User: The target is a DUF6438 domain-containing protein from Croceimicrobium.

Target sequence: MKRLIPFSFLLLSLGACSPPTEMYNYISEDNESWSFDWESKGCMGTCAIYRARMDGNILRFRGMRNTQFQGDTLIANQKAFNDSLAMQLQQLKFMGLDSLYQVDESADGPQYVYRFQYRGKDGNFDKKVRSIQNEPKELVELRRWLNKQLQKKGLL

Starting nanobody, numbered sequentially along the chain: QVQLVESGGGLVQAGGSLRLSCTASGYDGTFYLMAWYRQAPGKERELVAAILINGRPAYADSVKGRFTISRDNTKNTVSLQMDSLKPEDTAVYYCNAELEDDDDIPYTEFWGQGTQVTVSS

In silico complex, binder last:
Amino acid sequence: MKRLIPFSFLLLSLGACSPPTEMYNYISEDNESWSFDWESKGCMGTCAIYRARMDGNILRFRGMRNTQFQGDTLIANQKAFNDSLAMQLQQLKFMGLDSLYQVDESADGPQYVYRFQYRGKDGNFDKKVRSIQNEPKELVELRRWLNKQLQKKGLL
Amino acid sequence: QVQLVESGGGLVQAGGSLRLSCTASGYDGTFYLMAWYRQAPGKERELVAAILINGRPAYADSVKGRFTISRDNTKNTVSLQMDSLKPEDTAVYYCNAELEDDDDIPYTEFWGQGTQVTVSS
Repeated sequence: MKRLIPFSFLLLSLGACSPPTEMYNYISEDNESWSFDWESKGCMGTCAIYRARMDGNILRFRGMRNTQFQGDTLIANQKAFNDSLAMQLQQLKFMGLDSLYQVDESADGPQYVYRFQYRGKDGNFDKKVRSIQNEPKELVELRRWLNKQLQKKGLL
Repeated sequence: QVQLVESGGGLVQAGGSLRLSCTASGYDGTFYLMAWYRQAPGKERELVAAILINGRPAYADSVKGRFTISRDNTKNTVSLQMDSLKPEDTAVYYCNAELEDDDDIPYTEFWGQGTQVTVSS
């Protein structure tokens, strides 16, 4: 007798936020900044385990396993990398992605975590994406590009 | 709460030297990264130098060979020795420190209020 509502079909992504255009140049005044973190958490094989962070024009890297560089290092003067990353995050609409991409809990494969953070007078954004399987192709392309940058620097 | 306090700024003639110091209070651990940034009027804040918890430094190209960053992890202090100063080094210099988490918690950073460095020609 009592009906369940057939579904709550929410409209798409109206809440998805792109960073403001000015965020891509945000080291200009008091304490406004953005950062992007990405981690390879490994797999049951020989996948690399590492953590990387771009904040300002400094790349921070921690190689933990199956990486060319082991341990903590940093590289300054990364404006070109930073600008390219910001553009790709905007084009990907990173803020509009799901927080988790997984087929099922028994899936075996590399796990990746990505995190975008912005702190400024227009407010704070903090978006995290965990990816195991079935992620958007644009996120795969971003990861391949990131890996190539780290390889060129002798890190990955 | 964590506070970063800079000292050592001032007026100096071109070719001279200054040593900046920044001490953190309100935090018992050790910061993952400490750094100096600077901002001249009408310009974006830019990195000057950064130093990791393991002592590995990096420098902006404009200061490499003239500036030396160092840190004392037991005192939560970072210093910047600035030699061969030029008028274009004139700026407010800001101390920056970052915490790192082992997992999905975001990096946390702190900023000082800045100290003025003026290099006269």

Model: All structures and changes in binding described here come from computation, not measurement.

User: What happens with valine in place of the nanobody's Ala50 in CDR2, plus tyrosine in place of Glu98 and phenylalanine in place of Tyr107 in CDR3?

Model: This variant is predicted to be severely damaging, and no reliable binding arrangement emerges. Glu98 originally forms salt bridges with target Arg53 and Arg60, which neutral tyrosine cannot replace. That may matter, but the mutations cannot be judged separately.

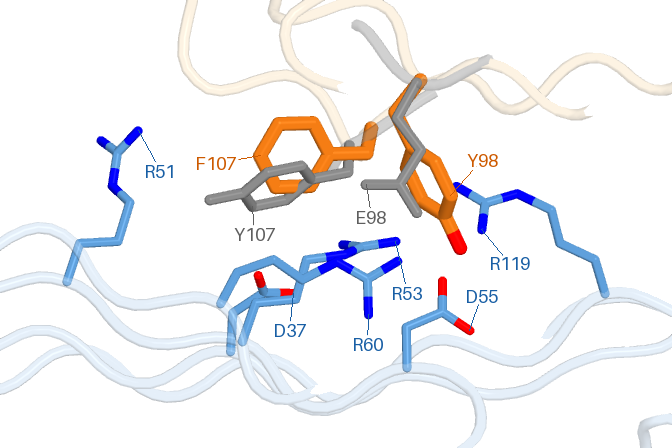
Tyrosine in place of Glu98 and phenylalanine in place of Tyr107, overlaid on the earlier pose near target Arg53 and Arg60, with old side chains gray, new ones orange and target residues blue. Throughout, dashed lines are the polar contacts of just the one model drawn; the text goes by what most predictions agree on, which may be fewer bonds.

User: And proline in place of Leu52 in CDR2?

Model: Alone, it is predicted to be severely damaging, leaving no dependable pose. Leu52 rests against target Asp72, Thr73 and Leu74. Proline probably sacrifices that hydrophobic coverage and may distort the backbone.

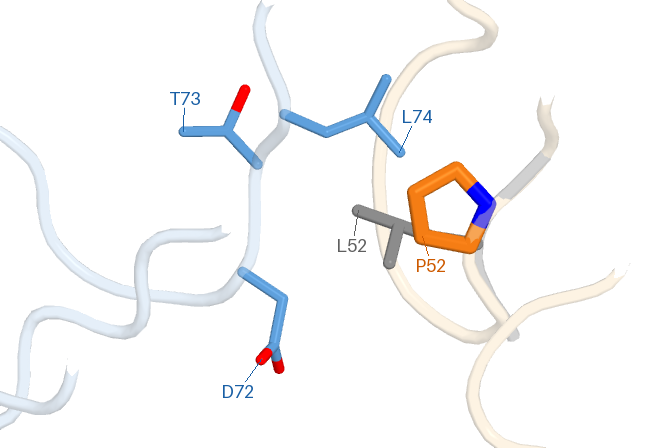
Proline in place of Leu52, overlaid on the earlier pose beside target Asp72, Thr73 and Leu74.

User: What about glutamate in place of Asp104 in CDR3?

Model: It is predicted to be advantageous and gives the new working design. Local contacts don't explain why: aspartate pairs with target Lys128 and Arg130, whereas glutamate only grazes Lys128 and Arg115. The gain may come from a shifted pose, in which binder Asp101 pairs with target Arg51, and binder Glu109 trades its closeness to the like-charged target Asp55 for a salt bridge with Arg119.

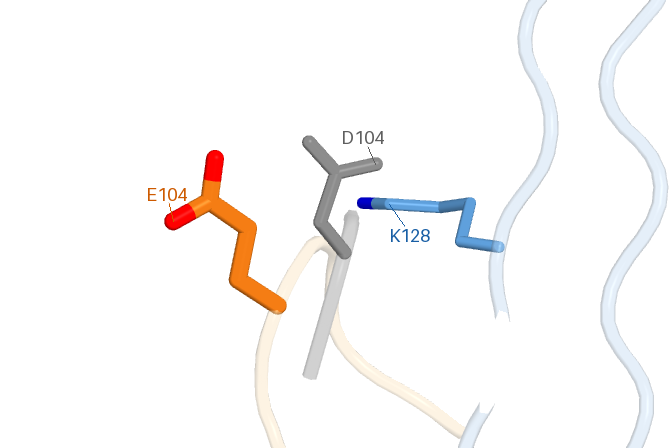
Glutamate in place of Asp104 near target Lys128, with the old binder overlaid on the new pose.

User: How about serine in place of Tyr32 and phenylalanine in place of Leu33 in CDR1, with phenylalanine in place of Ala58 in CDR2?

Model: The combination is predicted to be severely damaging, with no trustworthy pose. The original residues touch target Asp72, Arg60 and Leu74, respectively. The added rings could crowd the interface, though no single cause is established.

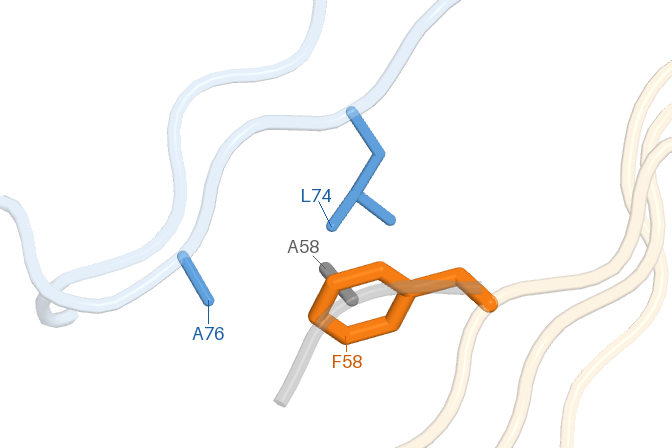
Phenylalanine in place of Ala58, beside target Leu74 and Ala76.

User: Suppose we put alanine in place of Pro57 in CDR2, with aspartate in place of Glu98 and tyrosine in place of Asp101 in CDR3?

Model: Together they are predicted to be advantageous, and all three enter the working design. Position 101 gives up salt bridges with target Arg51 and Arg53, but tyrosine hydrogen-bonds to Asp37 and lies against it and Arg115. Asp98 retains the bridge to target Arg60 while escaping the nearby negative charge of Asp55. Either change could help. Position 57 still just brushes target Leu74.

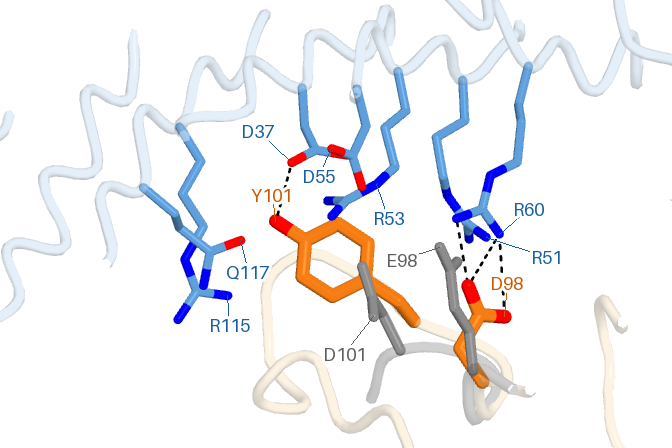
Tyrosine in place of Asp101 and aspartate in place of Glu98, among target Asp37, Arg51, Asp55, Arg60 and Arg115.

User: What about serine in place of Tyr32, now with glutamate in place of Asp103 and leucine in place of Ile105 in CDR3?

Model: This set is predicted to be advantageous and becomes the working design. Glu103 keeps salt bridges to target Lys41 and Arg130 and adds Lys128, plausibly through its longer reach, despite remaining near Glu39. Leu105 gains a backbone hydrogen bond to target Arg115. Ser32 hydrogen-bonds to target Arg60, whereas tyrosine engaged Asp72. The credit cannot be divided, but Ser32 is evidently compatible with this interface.

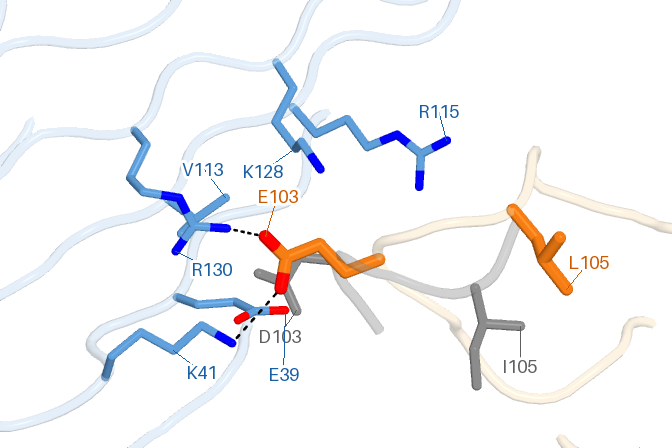
Glutamate in place of Asp103 and leucine in place of Ile105, near target Lys41, Arg115, Lys128 and Arg130.

User: And leucine in place of Tyr59 in CDR2, with glycine in place of Asp102 and tryptophan in place of Tyr107 in CDR3?

Model: That is predicted to be damaging. The pose moves, position 59 loses its backbone hydrogen bond to target Asn77, and position 102 switches its own from Arg115 to Arg51. Tryptophan keeps touching target Arg53 but leaves Gln117 and Arg119 for Arg51, Ala52 and Arg60. These new contacts apparently fail to compensate.

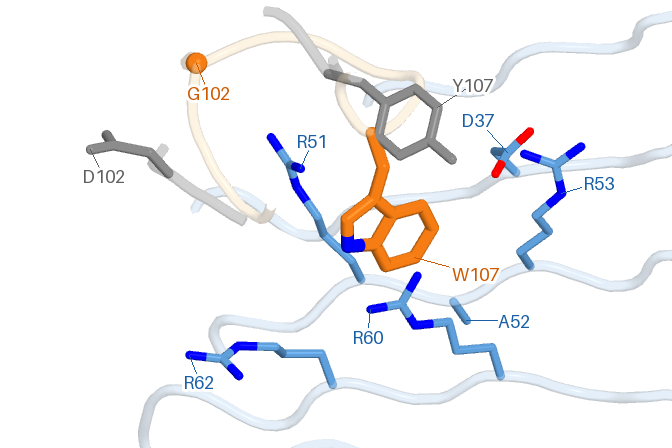
Tryptophan in place of Tyr107 and glycine in place of Asp102 near target Arg51, Arg53 and Arg60, with the old binder overlaid on the new pose.

User: What if tryptophan in place of Tyr107 comes with leucine in place of Asp102 and serine in place of Arg56 in CDR2?

Model: The variant is predicted to be severely damaging. Tryptophan makes broad contact, but Ser56 lacks arginine's packing against target Phe69 and Thr73, and Leu102 loses the backbone bond to Arg115. Binder Glu100 also parts from target Arg51. Shorter reach at 56 and lost charge at 102 could both contribute.

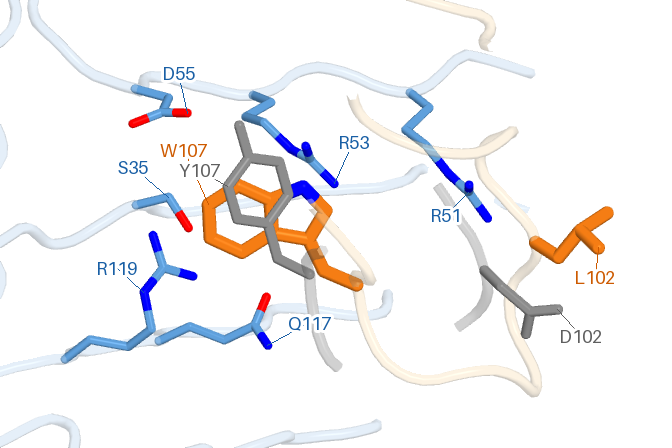
Tryptophan in place of Tyr107 and leucine in place of Asp102, near target Arg51, Arg53, Gln117 and Arg119.

User: Within CDR3, what about lysine in place of Tyr101, aspartate in place of Glu103 and glutamine in place of Phe110?

Model: These mutations are predicted to be severely damaging. The nanobody repositions, and none of the three holds a lasting contact, although Phe110 had none to lose. Lysine brings positive charge where tyrosine lay against target Arg51 and Arg115, so repulsion may contribute.

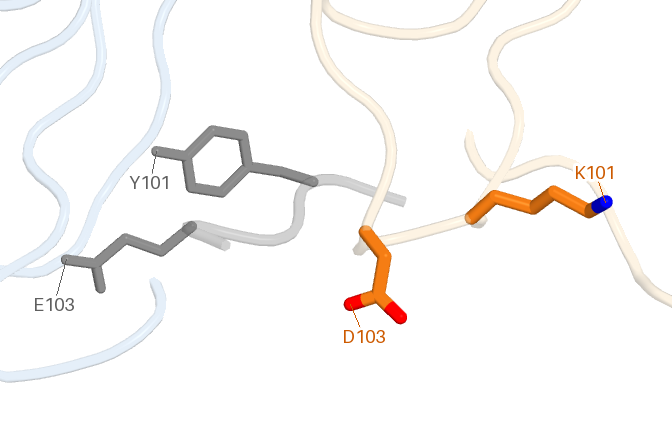
Lysine in place of Tyr101 and aspartate in place of Glu103, with the old binder overlaid on the new pose.

User: And aspartate in place of both Glu103 and Glu104, with histidine in place of Tyr107?

Model: This is predicted to be damaging. Position 103 keeps only its salt bridge to target Lys41, and position 104 loses the one it makes with Lys128 in the working design. Histidine hydrogen-bonds to target Arg53 but no longer covers Arg119. With the acidic charges unchanged, side-chain length may be what matters.

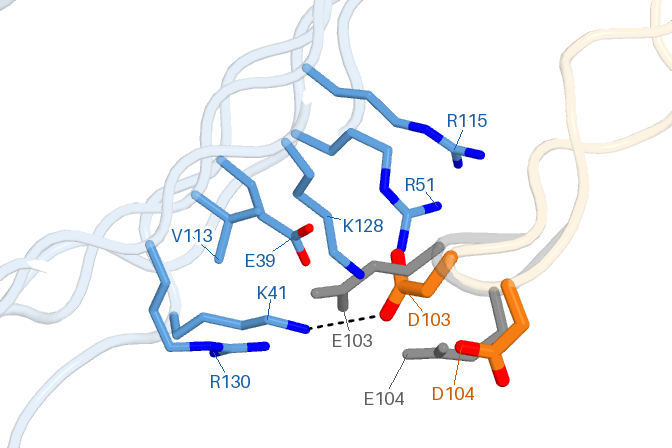
Aspartate in place of Glu103 and Glu104, near target Lys41, Lys128 and Arg130.

User: What about methionine in place of Asn54 in CDR2, threonine in place of Asp102 and arginine in place of Tyr107?

Model: The trio is predicted to be severely damaging. In a shifted pose, Met54 lacks asparagine's hydrogen bond to the target Asp72 backbone, and Thr102 only skims Arg115. Binder Arg107 pairs with target Asp55 but sits close to Arg53 and Arg119, probably an unfavorable setting for another positive charge.

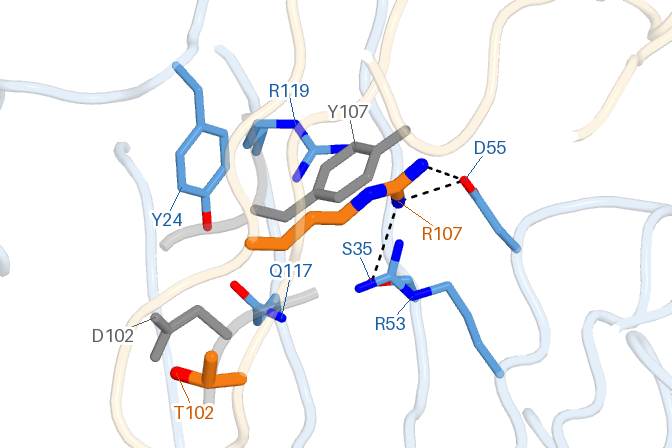
Arginine in place of Tyr107 and threonine in place of Asp102, with target Arg53, Asp55 and Arg119.

User: How about histidine in place of Arg56, with arginine in place of Glu109 and proline in place of Phe110 in CDR3?

Model: That variant is predicted to be severely damaging. His56 hydrogen-bonds to target Thr73 but loses Phe69, and the charge reversal at 109 swaps a salt bridge with target Arg119 for one with Asp55. These exchanges don't clearly explain so large a drop. Pro110 makes no persistent contact but might strain the loop.

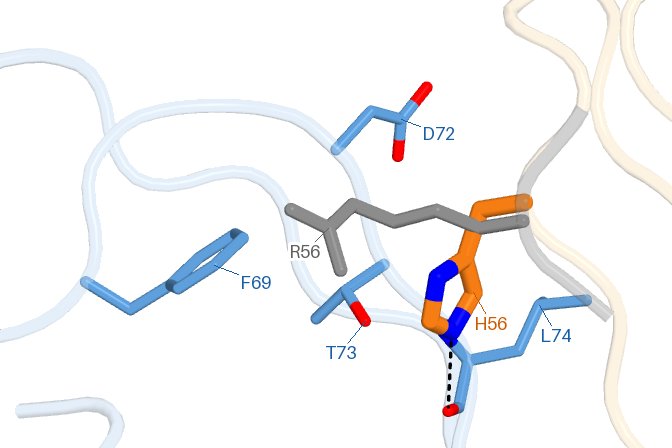
Histidine in place of Arg56, beside target Phe69 and Thr73.

User: What does serine in place of Tyr101 do alone?

Model: It is predicted to be severely damaging. Serine keeps none of tyrosine's packing against target Asp37, Arg51 and Arg115. The pose shifts, and binder Glu103 loses target Lys41, though binder Glu104 picks it up. Since serine also has a hydroxyl, the large ring is probably what anchors the loop.

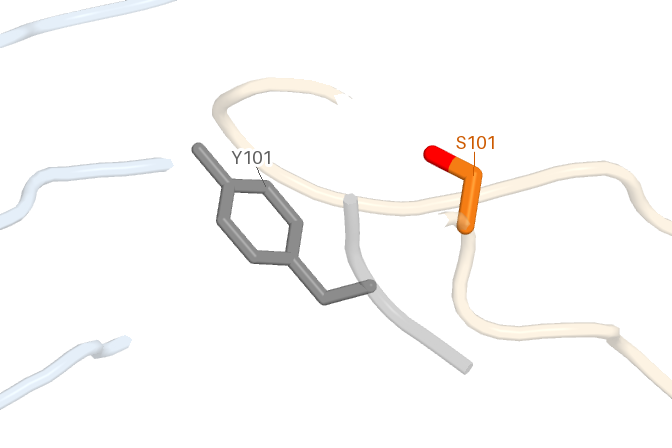
Serine in place of Tyr101, with the old binder overlaid on the new pose.

User: And arginine in place of Leu33, threonine in place of Leu52 and serine in place of Glu109?

Model: Collectively they are predicted to be severely damaging, and no convincing complex forms. Arginine could repel target Arg60, threonine offers Leu74 less hydrophobic surface, and serine cannot form the salt bridge to Arg119. Any of these might be responsible.

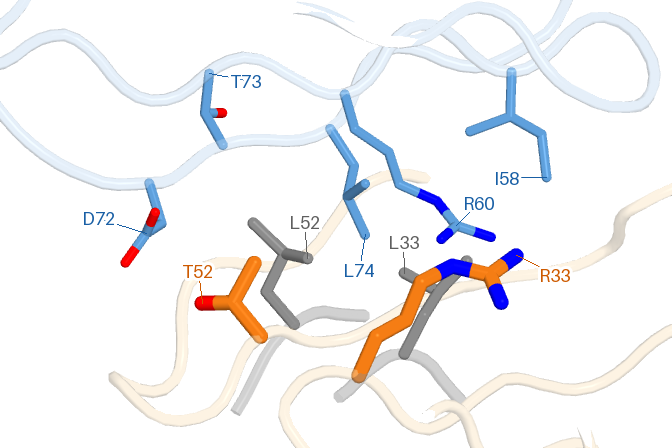
Arginine in place of Leu33 and threonine in place of Leu52, near target Arg60, Asp72, Thr73 and Leu74.

User: What about glutamine in place of Leu33, histidine in place of Tyr59 and lysine in place of Tyr107?

Model: The result is predicted to be damaging. Gln33 adds a hydrogen bond to target Arg60, but the pose changes and binder positions 59 and 61 lose their backbone bonds to target Asn77. Lys107 holds no stable contact, perhaps repelled by the arginines that tyrosine covered.

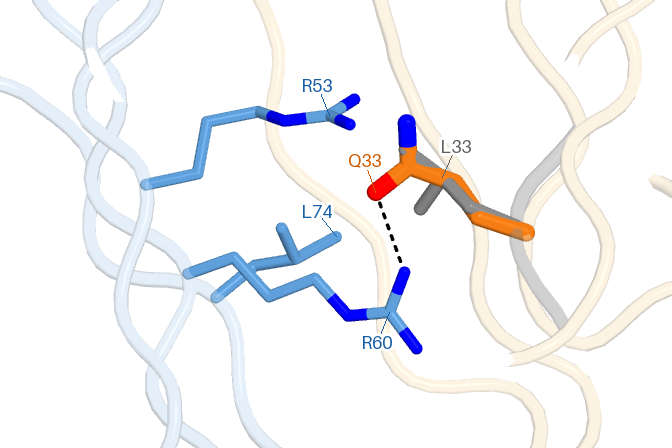
Glutamine in place of Leu33 near target Arg53, Arg60 and Leu74, with the old binder overlaid on the new pose.

User: And tyrosine in place of Ala50, arginine in place of Leu52 and tryptophan in place of Glu109?

Model: This combination is predicted to be severely damaging, without a credible pose. Tyrosine may not fit where alanine lightly touches target Ile58 and Leu74. Arginine puts charge beside that same leucine, and tryptophan removes the acidic partner of target Arg119. Their individual effects are unresolved.

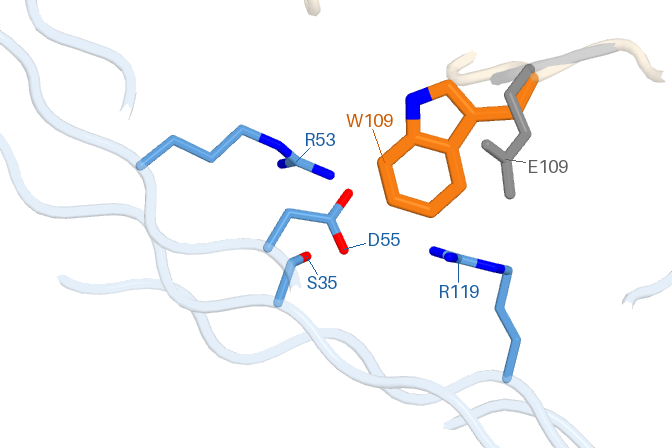
Tryptophan in place of Glu109, overlaid on the earlier pose near target Arg53, Asp55 and Arg119.

User: Which design is best overall?

Model: The working design carrying Ser32, Ala57, Asp98, Tyr101, Glu103, Glu104 and Leu105. It is predicted to bind far better than the starting nanobody, with a confidently modelled interface.

Final sequence: QVQLVESGGGLVQAGGSLRLSCTASGYDGTFSLMAWYRQAPGKERELVAAILINGRAAYADSVKGRFTISRDNTKNTVSLQMDSLKPEDTAVYYCNADLEYDEELPYTEFWGQGTQVTVSS

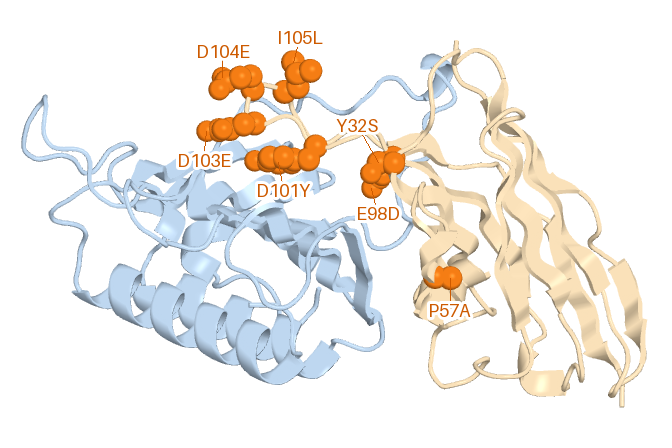
The final complex, with the target pale blue, the binder pale orange and side chains that differ from the start as orange spheres.

User: What does this target want from a binder?

Model: The predictions favor an acidic CDR3 facing its many basic residues. Binder Asp98 pairs with target Arg60, Glu100 with Arg51 and Arg62, and Glu109 with Arg119. At binder positions 103 and 104, glutamate's reach appears to suit the target's Lys41, Lys128 and Arg130 cluster.

They also favor tyrosines at binder positions 101 and 107, lying against target arginines, and hydrophobic Leu52 against target Asp72 through Leu74. Binder Asn54, Arg56, Tyr59 and Asp61 add contacts from target Phe69 to Asn77.

The clearest things to avoid, each tested alone, are shrinking Tyr101 to serine and putting proline at 52. Added positive charge in CDR3, bulk at 50 or 58 and replacements for Tyr107 also look unfavorable, though that evidence comes only from combined mutations.